# Shaping an antibody interface against a DUF2190 family protein

The target was a DUF2190 family protein from Selenomonadaceae: MAKAEYIQRGDNFDYTATANVAYMEIVPLASRIGVALAEIPKGETGTLTIVGAFRLPALTEKLDVGQAVYWDKTQNAVTGTSGANTVPAGTVIAAKEQAGTLALVRIG

The starting binder was an antibody Fv: VH: QVQLVQSGAEVKKPGASVKVSCKAFGYTSTNYGIHWVRQAPGQGLEWVGWIYIGSGTIKYAQKFQGRVTMTRDTSISTAYMELSRLRSDDTAVYYCARSTKNRAGIILSVWGQGTMVTVSS VL: DIQMTQSPSSVSASVGDRVTIACRASQDILNFLNWYQQRPGKAPQLLIYAASSLQSGVPSRFSGSGSGTDFTLTINSLQPEDFATYYCQQGLELPVTFGGGTKLEIK

Structure prediction before any mutation:
Amino acid sequence: MAKAEYIQRGDNFDYTATANVAYMEIVPLASRIGVALAEIPKGETGTLTIVGAFRLPALTEKLDVGQAVYWDKTQNAVTGTSGANTVPAGTVIAAKEQAGTLALVRIG
Amino acid sequence: QVQLVQSGAEVKKPGASVKVSCKAFGYTSTNYGIHWVRQAPGQGLEWVGWIYIGSGTIKYAQKFQGRVTMTRDTSISTAYMELSRLRSDDTAVYYCARSTKNRAGIILSVWGQGTMVTVSS
Amino acid sequence: DIQMTQSPSSVSASVGDRVTIACRASQDILNFLNWYQQRPGKAPQLLIYAASSLQSGVPSRFSGSGSGTDFTLTINSLQPEDFATYYCQQGLELPVTFGGGTKLEIK
Repeated sequence: MAKAEYIQRGDNFDYTATANVAYMEIVPLASRIGVALAEIPKGETGTLTIVGAFRLPALTEKLDVGQAVYWDKTQNAVTGTSGANTVPAGTVIAAKEQAGTLALVRIG
Repeated sequence: QVQLVQSGAEVKKPGASVKVSCKAFGYTSTNYGIHWVRQAPGQGLEWVGWIYIGSGTIKYAQKFQGRVTMTRDTSISTAYMELSRLRSDDTAVYYCARSTKNRAGIILSVWGQGTMVTVSS
Repeated sequence: DIQMTQSPSSVSASVGDRVTIACRASQDILNFLNWYQQRPGKAPQLLIYAASSLQSGVPSRFSGSGSGTDFTLTINSLQPEDFATYYCQQGLELPVTFGGGTKLEIK
């Protein structure tokens, strides 16, 4: 019989940086994004959050409330289109007009 | 390489209208915006408005609301700005500029050569 | 609307000098700040986008820095072709707005 052990709520986790990470920088992970809660120098361990609602840089496209979105690692922006350079970023929670430059995204 | 080519210089009398064209070369998608920016002699840059080529969605600077109309003809890759009830202080070079990048932010990456509009009695 | 304040309005400098130009936004614009160069009689040309990213073809003597409300354009080792007017522009929202310009003149 498979069993689990409770450790924590899981909102945040320890992340060892491979390059300097700025406060509030978006960090792409295997299939989601994290946001740094403090500066993390290269080689050091700091905290990423993988839950919450954030205003994120976004491409100039219309996005609807409830739409699944992706983080484009080459453009450093949220997009509604998945591709080779994207990871899932979460769900849009406020409508974004075509000319808008920020998306309000629940990341987890 | 993307290029914007504008129509030629215009001389108008007060009260007239002017329509400036901006033709895009080297790009076949309609997924871009055209901004219109003017510059009076010896002065800085002033944003007039924007049109998204794909849908025709527009936004005008409040100063020009009611006097400016921006349109486009996607079949010939051309955007237009028409300014009516011209005044002498509308004398300026009018630029079109493209914001087409898949990048965050509004970036005017390609500019037309400018169209001088002179309004004099 | 977001107001952009640019200083100084003009600078006299010699070839080889280092020049800095400041741009301030009336509210937080993150890194959505662009710089344009306009040579006399020519259209503006994009120089720097996203505060610090050089447009393709722009020489490495140009650099941009800043975030939030305060931004700087730096030209290291000024060249004759750099004598022009420079504008900053916020790219966070429409209407986009420009700084008043900085004219860089030969001393």

Numbering runs sequentially along each chain. Antibody residues are marked VH or VL, and all others belong to the target.

The site was mostly loop, covering P57 to E61, the neighboring Q75 and A77, and the stretch from E97 to L102. At the start, VH W50 and VL L94 rested on A99, VH Y52 on Q98, and VH I106 on T101. VL F32 lay against P57, T101 and L102, while VL L92 touched L102 and made a backbone hydrogen bond with T101.

Each mutant was built on and compared with the baseline, the best design up to that point. All structures and binding changes here were computed, not measured.

## CDR-H3 and the target loops

VH I106->L was predicted to be helpful and became the baseline. Both side chains packed against T101, so the contacts did not explain the gain. Leucine branches farther from the backbone than isoleucine, which may have eased its fit.

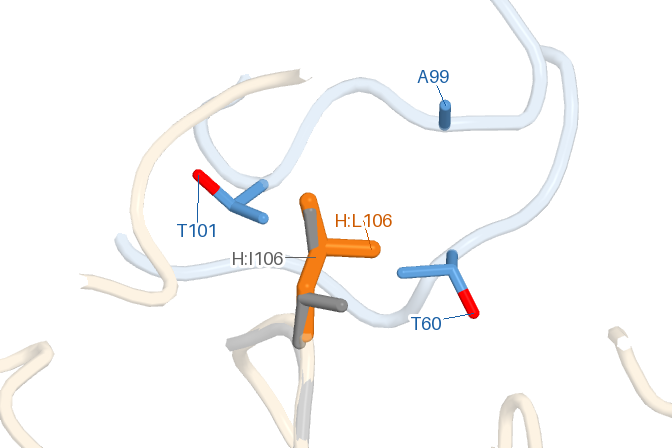
VH I106->L is shown beside T60, A99 and T101, with the old side chain gray, the new one orange and target residues blue. Each close-up shows one of several predicted models, with close polar atoms joined by dashes; the discussion ignores those that don't recur across predictions.

VH K101->R was computed to be unfavorable. Arginine kept the salt bridge that lysine had made with E61, and VH A104 even gained contact with P57. Charge alone was apparently not enough, and the broader arginine tip may have suited the space less well.

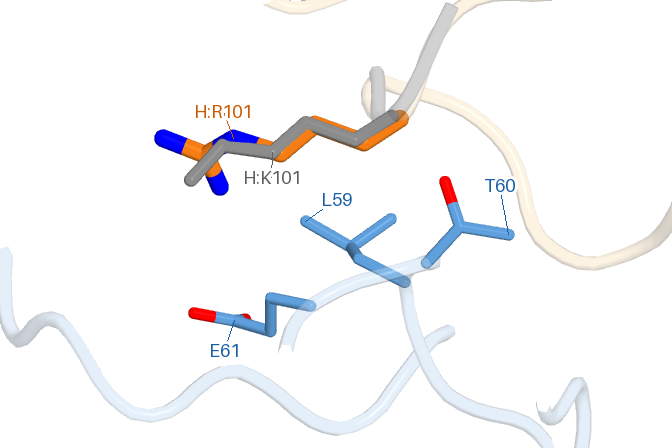
VH K101->R is shown with L59, T60 and E61.

VH R103->Y was predicted to be harmless but offered no gain, so arginine stayed. Both residues only grazed L59 and Q75, suggesting that the positive charge contributed little here.

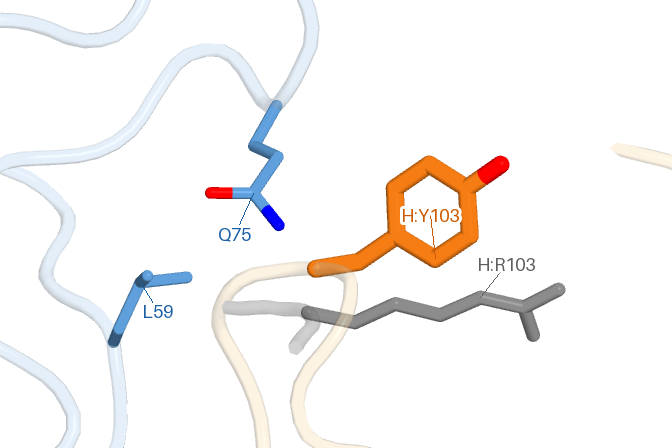
VH R103->Y appears next to L59 and Q75.

## CDR-L1 and CDR-H3 around P57 to E61

VL F32->N was computed to be strongly unfavorable. The phenylalanine in CDR-L1 had covered P57, T101 and L102, whereas the mutant could not be placed reliably on the target. A small polar amide was probably a poor substitute for that broad nonpolar face.

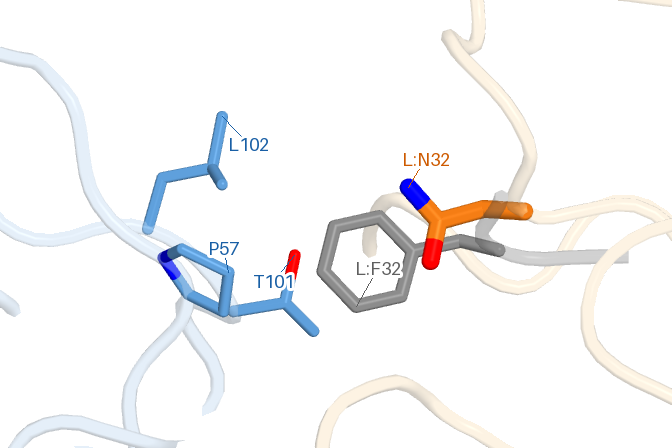
VL F32->N is drawn with P57, T101 and L102.

The pair VH K101->L + VH G105->S was predicted to be very harmful, and no dependable complex emerged. Leucine removed the charge that had paired with E61, while serine added a side chain where glycine had skimmed A58, T60 and T101. Either mutation, or both, could have been responsible.

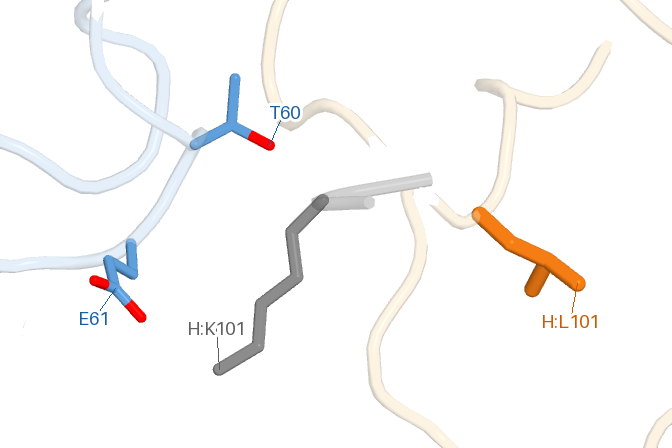
VH K101->L is overlaid on the baseline pose near T60 and E61.

For VH R103->W, the computed effect was highly unfavorable. Arginine's light contact with L59 and Q75 gave way to an uncertain binding arrangement. Since tyrosine had been tolerated, the likelier problem was the size of tryptophan's double ring rather than the lost charge.

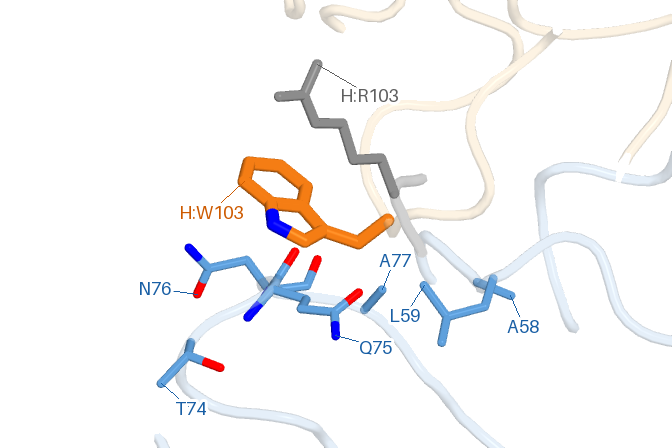
VH R103->W is laid onto the baseline pose beside A58, L59, Q75 and A77.

VH R103->K was predicted to be neutral and was not kept. Lysine formed a hydrogen bond with Q75, which arginine had only brushed. An exposed hydrogen bond often earns little because it replaces bonds to water, and that may have applied here.

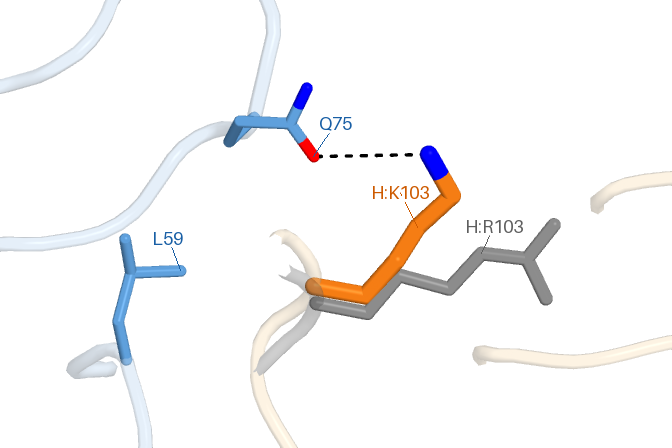
VH R103->K is shown alongside L59 and Q75.

## The antibody loops around Q98 to L102

VH Y52->R + VL L92->H was computed to be markedly unfavorable and left the antibody's placement unresolved. The CDR-H2 tyrosine had leaned on Q98, and the CDR-L3 leucine had touched L102 while making a backbone hydrogen bond with T101. More polar side chains may have disrupted this packing, but neither mutation was tested alone.

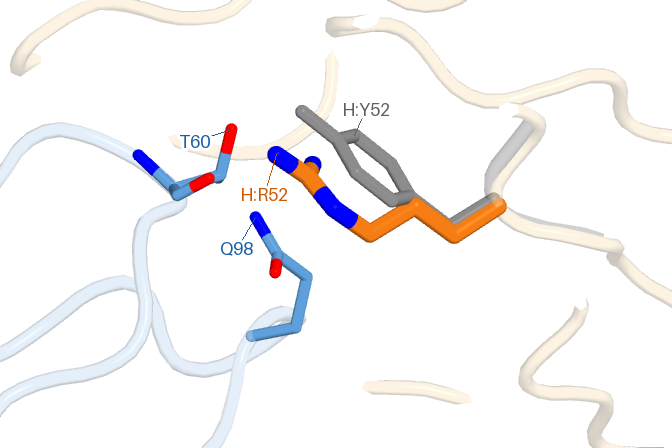
VH Y52->R is superimposed on the baseline pose near T60 and Q98.

Combining VH Y52->N + VH K101->R + VH A104->G + VH L106->Y was predicted to be severely harmful, with no trustworthy structure to inspect. The mutant lost the ring on Q98, repeated the arginine substitution opposite E61, introduced a flexible glycine near P57 and A58, and enlarged the residue on T101. Only the arginine had been tried separately, and its smaller penalty suggested that the other mutations added to the damage.

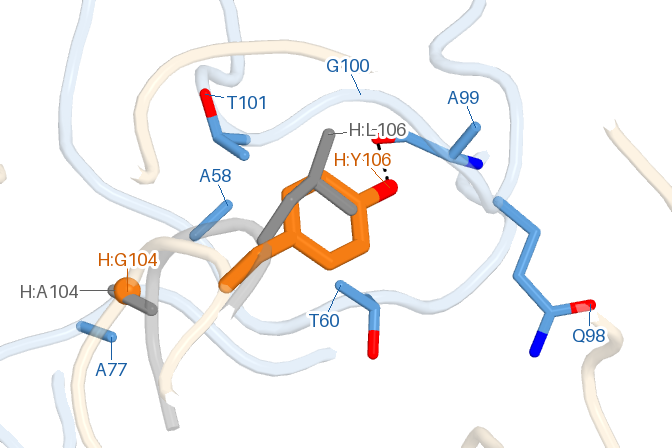
VH L106->Y + VH A104->G is shown among A58, T60, A77, Q98, A99 and T101.

VH N102->Y + VH L108->M made no appreciable computed difference and was set aside. Asparagine had glanced off L59 and Q75, tyrosine reached only Q75, and neither residue at VH position 108 held a steady contact. Elsewhere, Q98 gained a hydrogen bond from VH S55 and packing from VH T57, with no net predicted benefit.

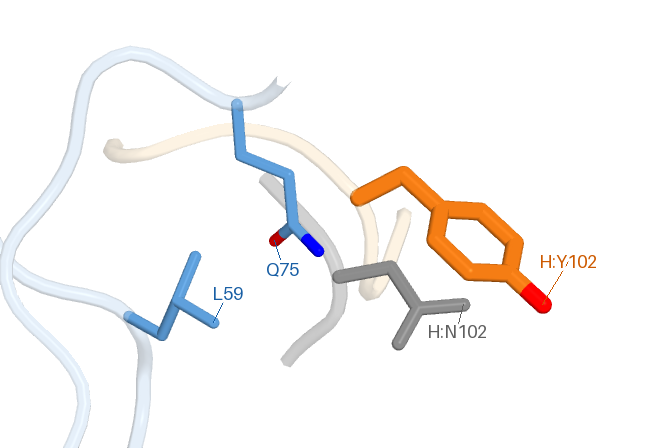
VH N102->Y is drawn beside L59 and Q75.

VL F32->L was predicted to be harmful. Where the ring had packed against P57, T101 and L102, leucine merely brushed T101. The penalty was milder than with asparagine, suggesting that both nonpolar character and the ring's breadth mattered.

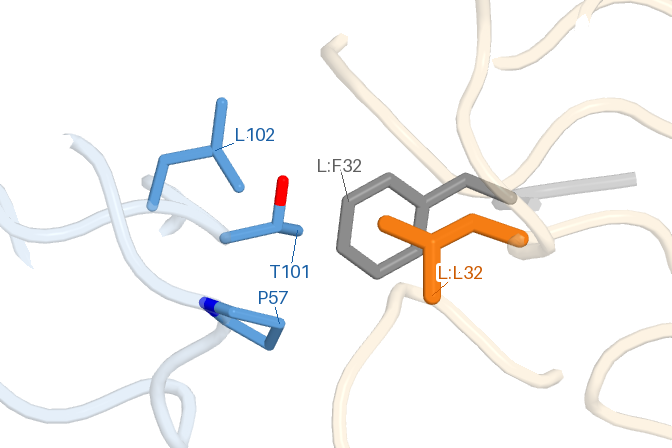
VL F32->L appears with P57, T101 and L102.

VH S109->D + VL L30->I was computed to be favorable, and both mutations entered the baseline. Neither serine nor aspartate at VH position 109 held onto the target, and isoleucine met L102 as leucine had. Nearby, VH A104 settled against P57 and A58, while VL F32 lost its packing on P57. An indirect adjustment of CDR-H3 was plausible, though neither mutation could be credited individually.

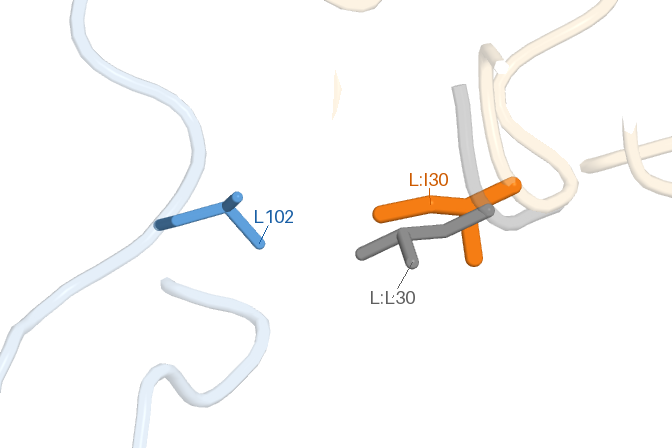
VL L30->I is shown next to L102.

## CDR-H2 and CDR-H3 across the site

VH T57->K + VH T100->D + VH A104->P + VL I30->L was predicted to be helpful, and the whole set was carried forward. VH K57 formed a salt bridge with E97 and packed against Q98, where threonine had made no lasting contact. VH D100 replaced a faint touch on T60 with a backbone hydrogen bond. VH P104 lay against L59, Q75 and A77, whereas alanine had met P57 and A58.

The unchanged VH K101 also gained backbone-to-backbone hydrogen bonds with T60 and E61. Meanwhile, the restored VL L30 only skimmed L102, and VL F32 stopped packing on that residue. Proline restricts backbone motion and may have helped align CDR-H3 with the target loop, but the gain belonged to the mutations as a group.

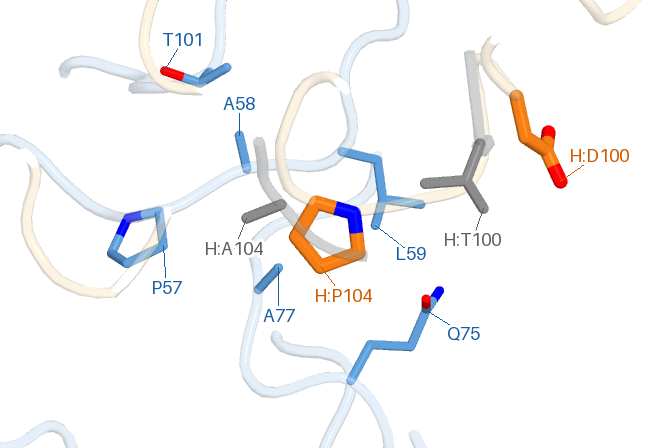
VH A104->P + VH T100->D is drawn with P57, A58, L59, Q75, A77 and T101.

VH L106->S was computed to be sharply unfavorable. In this baseline, leucine sat against T60, A99 and T101, while the serine mutant had no well-defined position on the target. Its short polar side chain probably left that space unfilled.

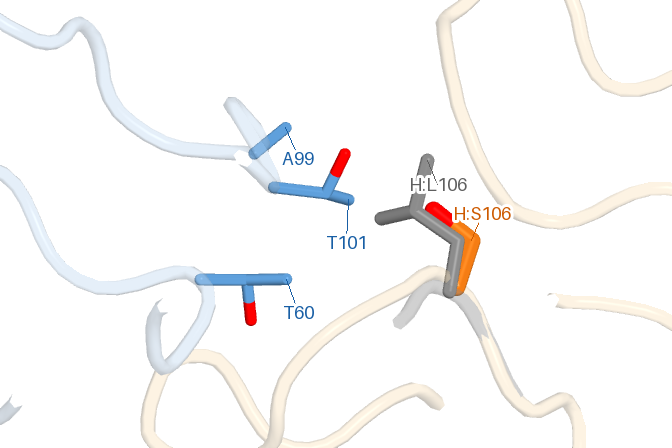
VH L106->S is overlaid on the baseline pose beside T60, A99 and T101.

The prediction for VH P104->F was that it would be very harmful. Proline had fitted against L59, Q75 and A77, but no convincing complex was obtained with phenylalanine. The large ring may have crowded this surface, and the loop also lost proline's backbone restraint.

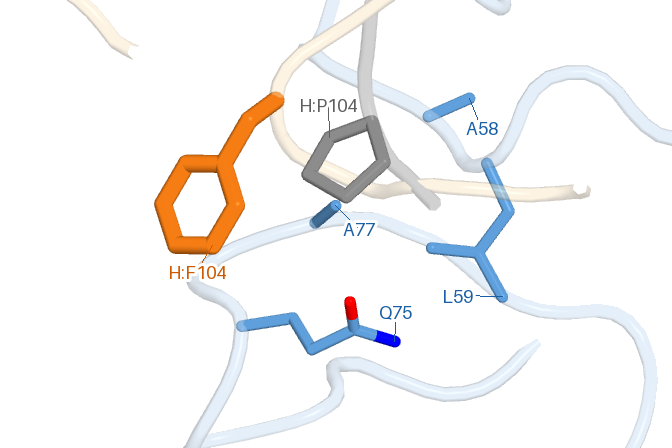
VH P104->F is laid onto the baseline pose near A58, L59, Q75 and A77.

VH S55->D + VH K101->R + VH N102->Y + VH D109->S was computed to be strongly unfavorable. VH D55 formed a salt bridge with target K62 where serine had made no steady contact, and VH R101 paired with E61. However, the backbone hydrogen bonds from VH K101 to T60 and E61 disappeared, as did the backbone-to-backbone bond between VH R103 and T60.

VH Y102 only grazed L59 and Q75, losing asparagine's backbone hydrogen bond with Q75, and VH position 109 still had no steady contact. VH W50 also came away from Q98, and VH L106 from T60. The salt bridges apparently could not offset a less closely seated CDR-H3, although no single mutation could be blamed.

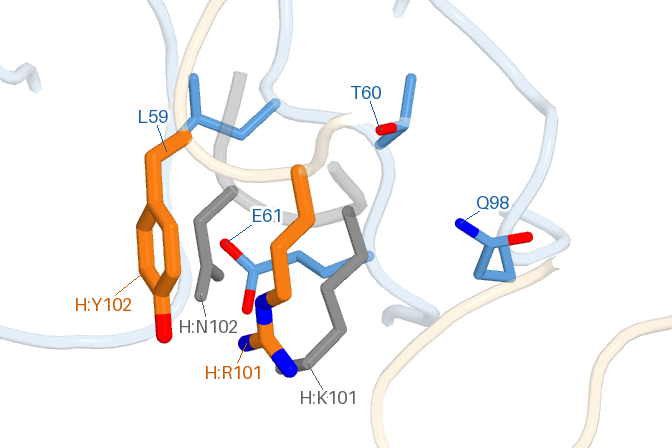
VH K101->R + VH N102->Y is shown with L59, T60, E61 and Q98.

## The whole interface

The best design carried VH T57->K + VH T100->D + VH A104->P + VH I106->L + VH S109->D, with VL back at its starting sequence. It was predicted to bind far better than the start, and its interface was modelled with confidence.

Its sequence was: VH: QVQLVQSGAEVKKPGASVKVSCKAFGYTSTNYGIHWVRQAPGQGLEWVGWIYIGSGKIKYAQKFQGRVTMTRDTSISTAYMELSRLRSDDTAVYYCARSDKNRPGLILDVWGQGTMVTVSS VL: DIQMTQSPSSVSASVGDRVTIACRASQDILNFLNWYQQRPGKAPQLLIYAASSLQSGVPSRFSGSGSGTDFTLTINSLQPEDFATYYCQQGLELPVTFGGGTKLEIK

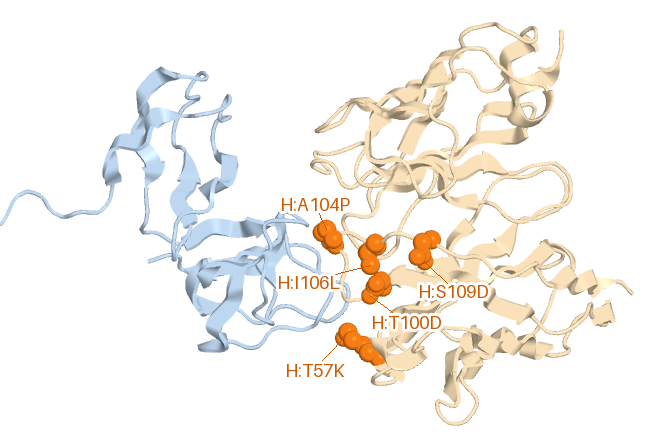
The final complex is shown with the target pale blue, the antibody pale orange and side chains that differ from the start as orange spheres.

Against this target, the predictions favored a CDR-H3 that hydrogen-bonded closely along the backbone of T60 and E61, with lysine rather than arginine at VH position 101. They also favored leucine at VH position 106, against T60, A99 and T101, and a phenylalanine ring at VL position 32, beside T101. VH W50, VH Y52, VL L92 and VL L94 supplied aromatic and aliphatic packing from Q98 to L102.

A compact proline at VH position 104, a positive VH K57 facing E97, and aspartates at VH positions 100 and 109 were favored as parts of combinations. VH position 103 accepted arginine, lysine or tyrosine. The predictions argued against tryptophan there, a bulky ring at VH position 104, small polar replacements for VH L106 or VL F32, and salt bridges gained at the expense of backbone pairing.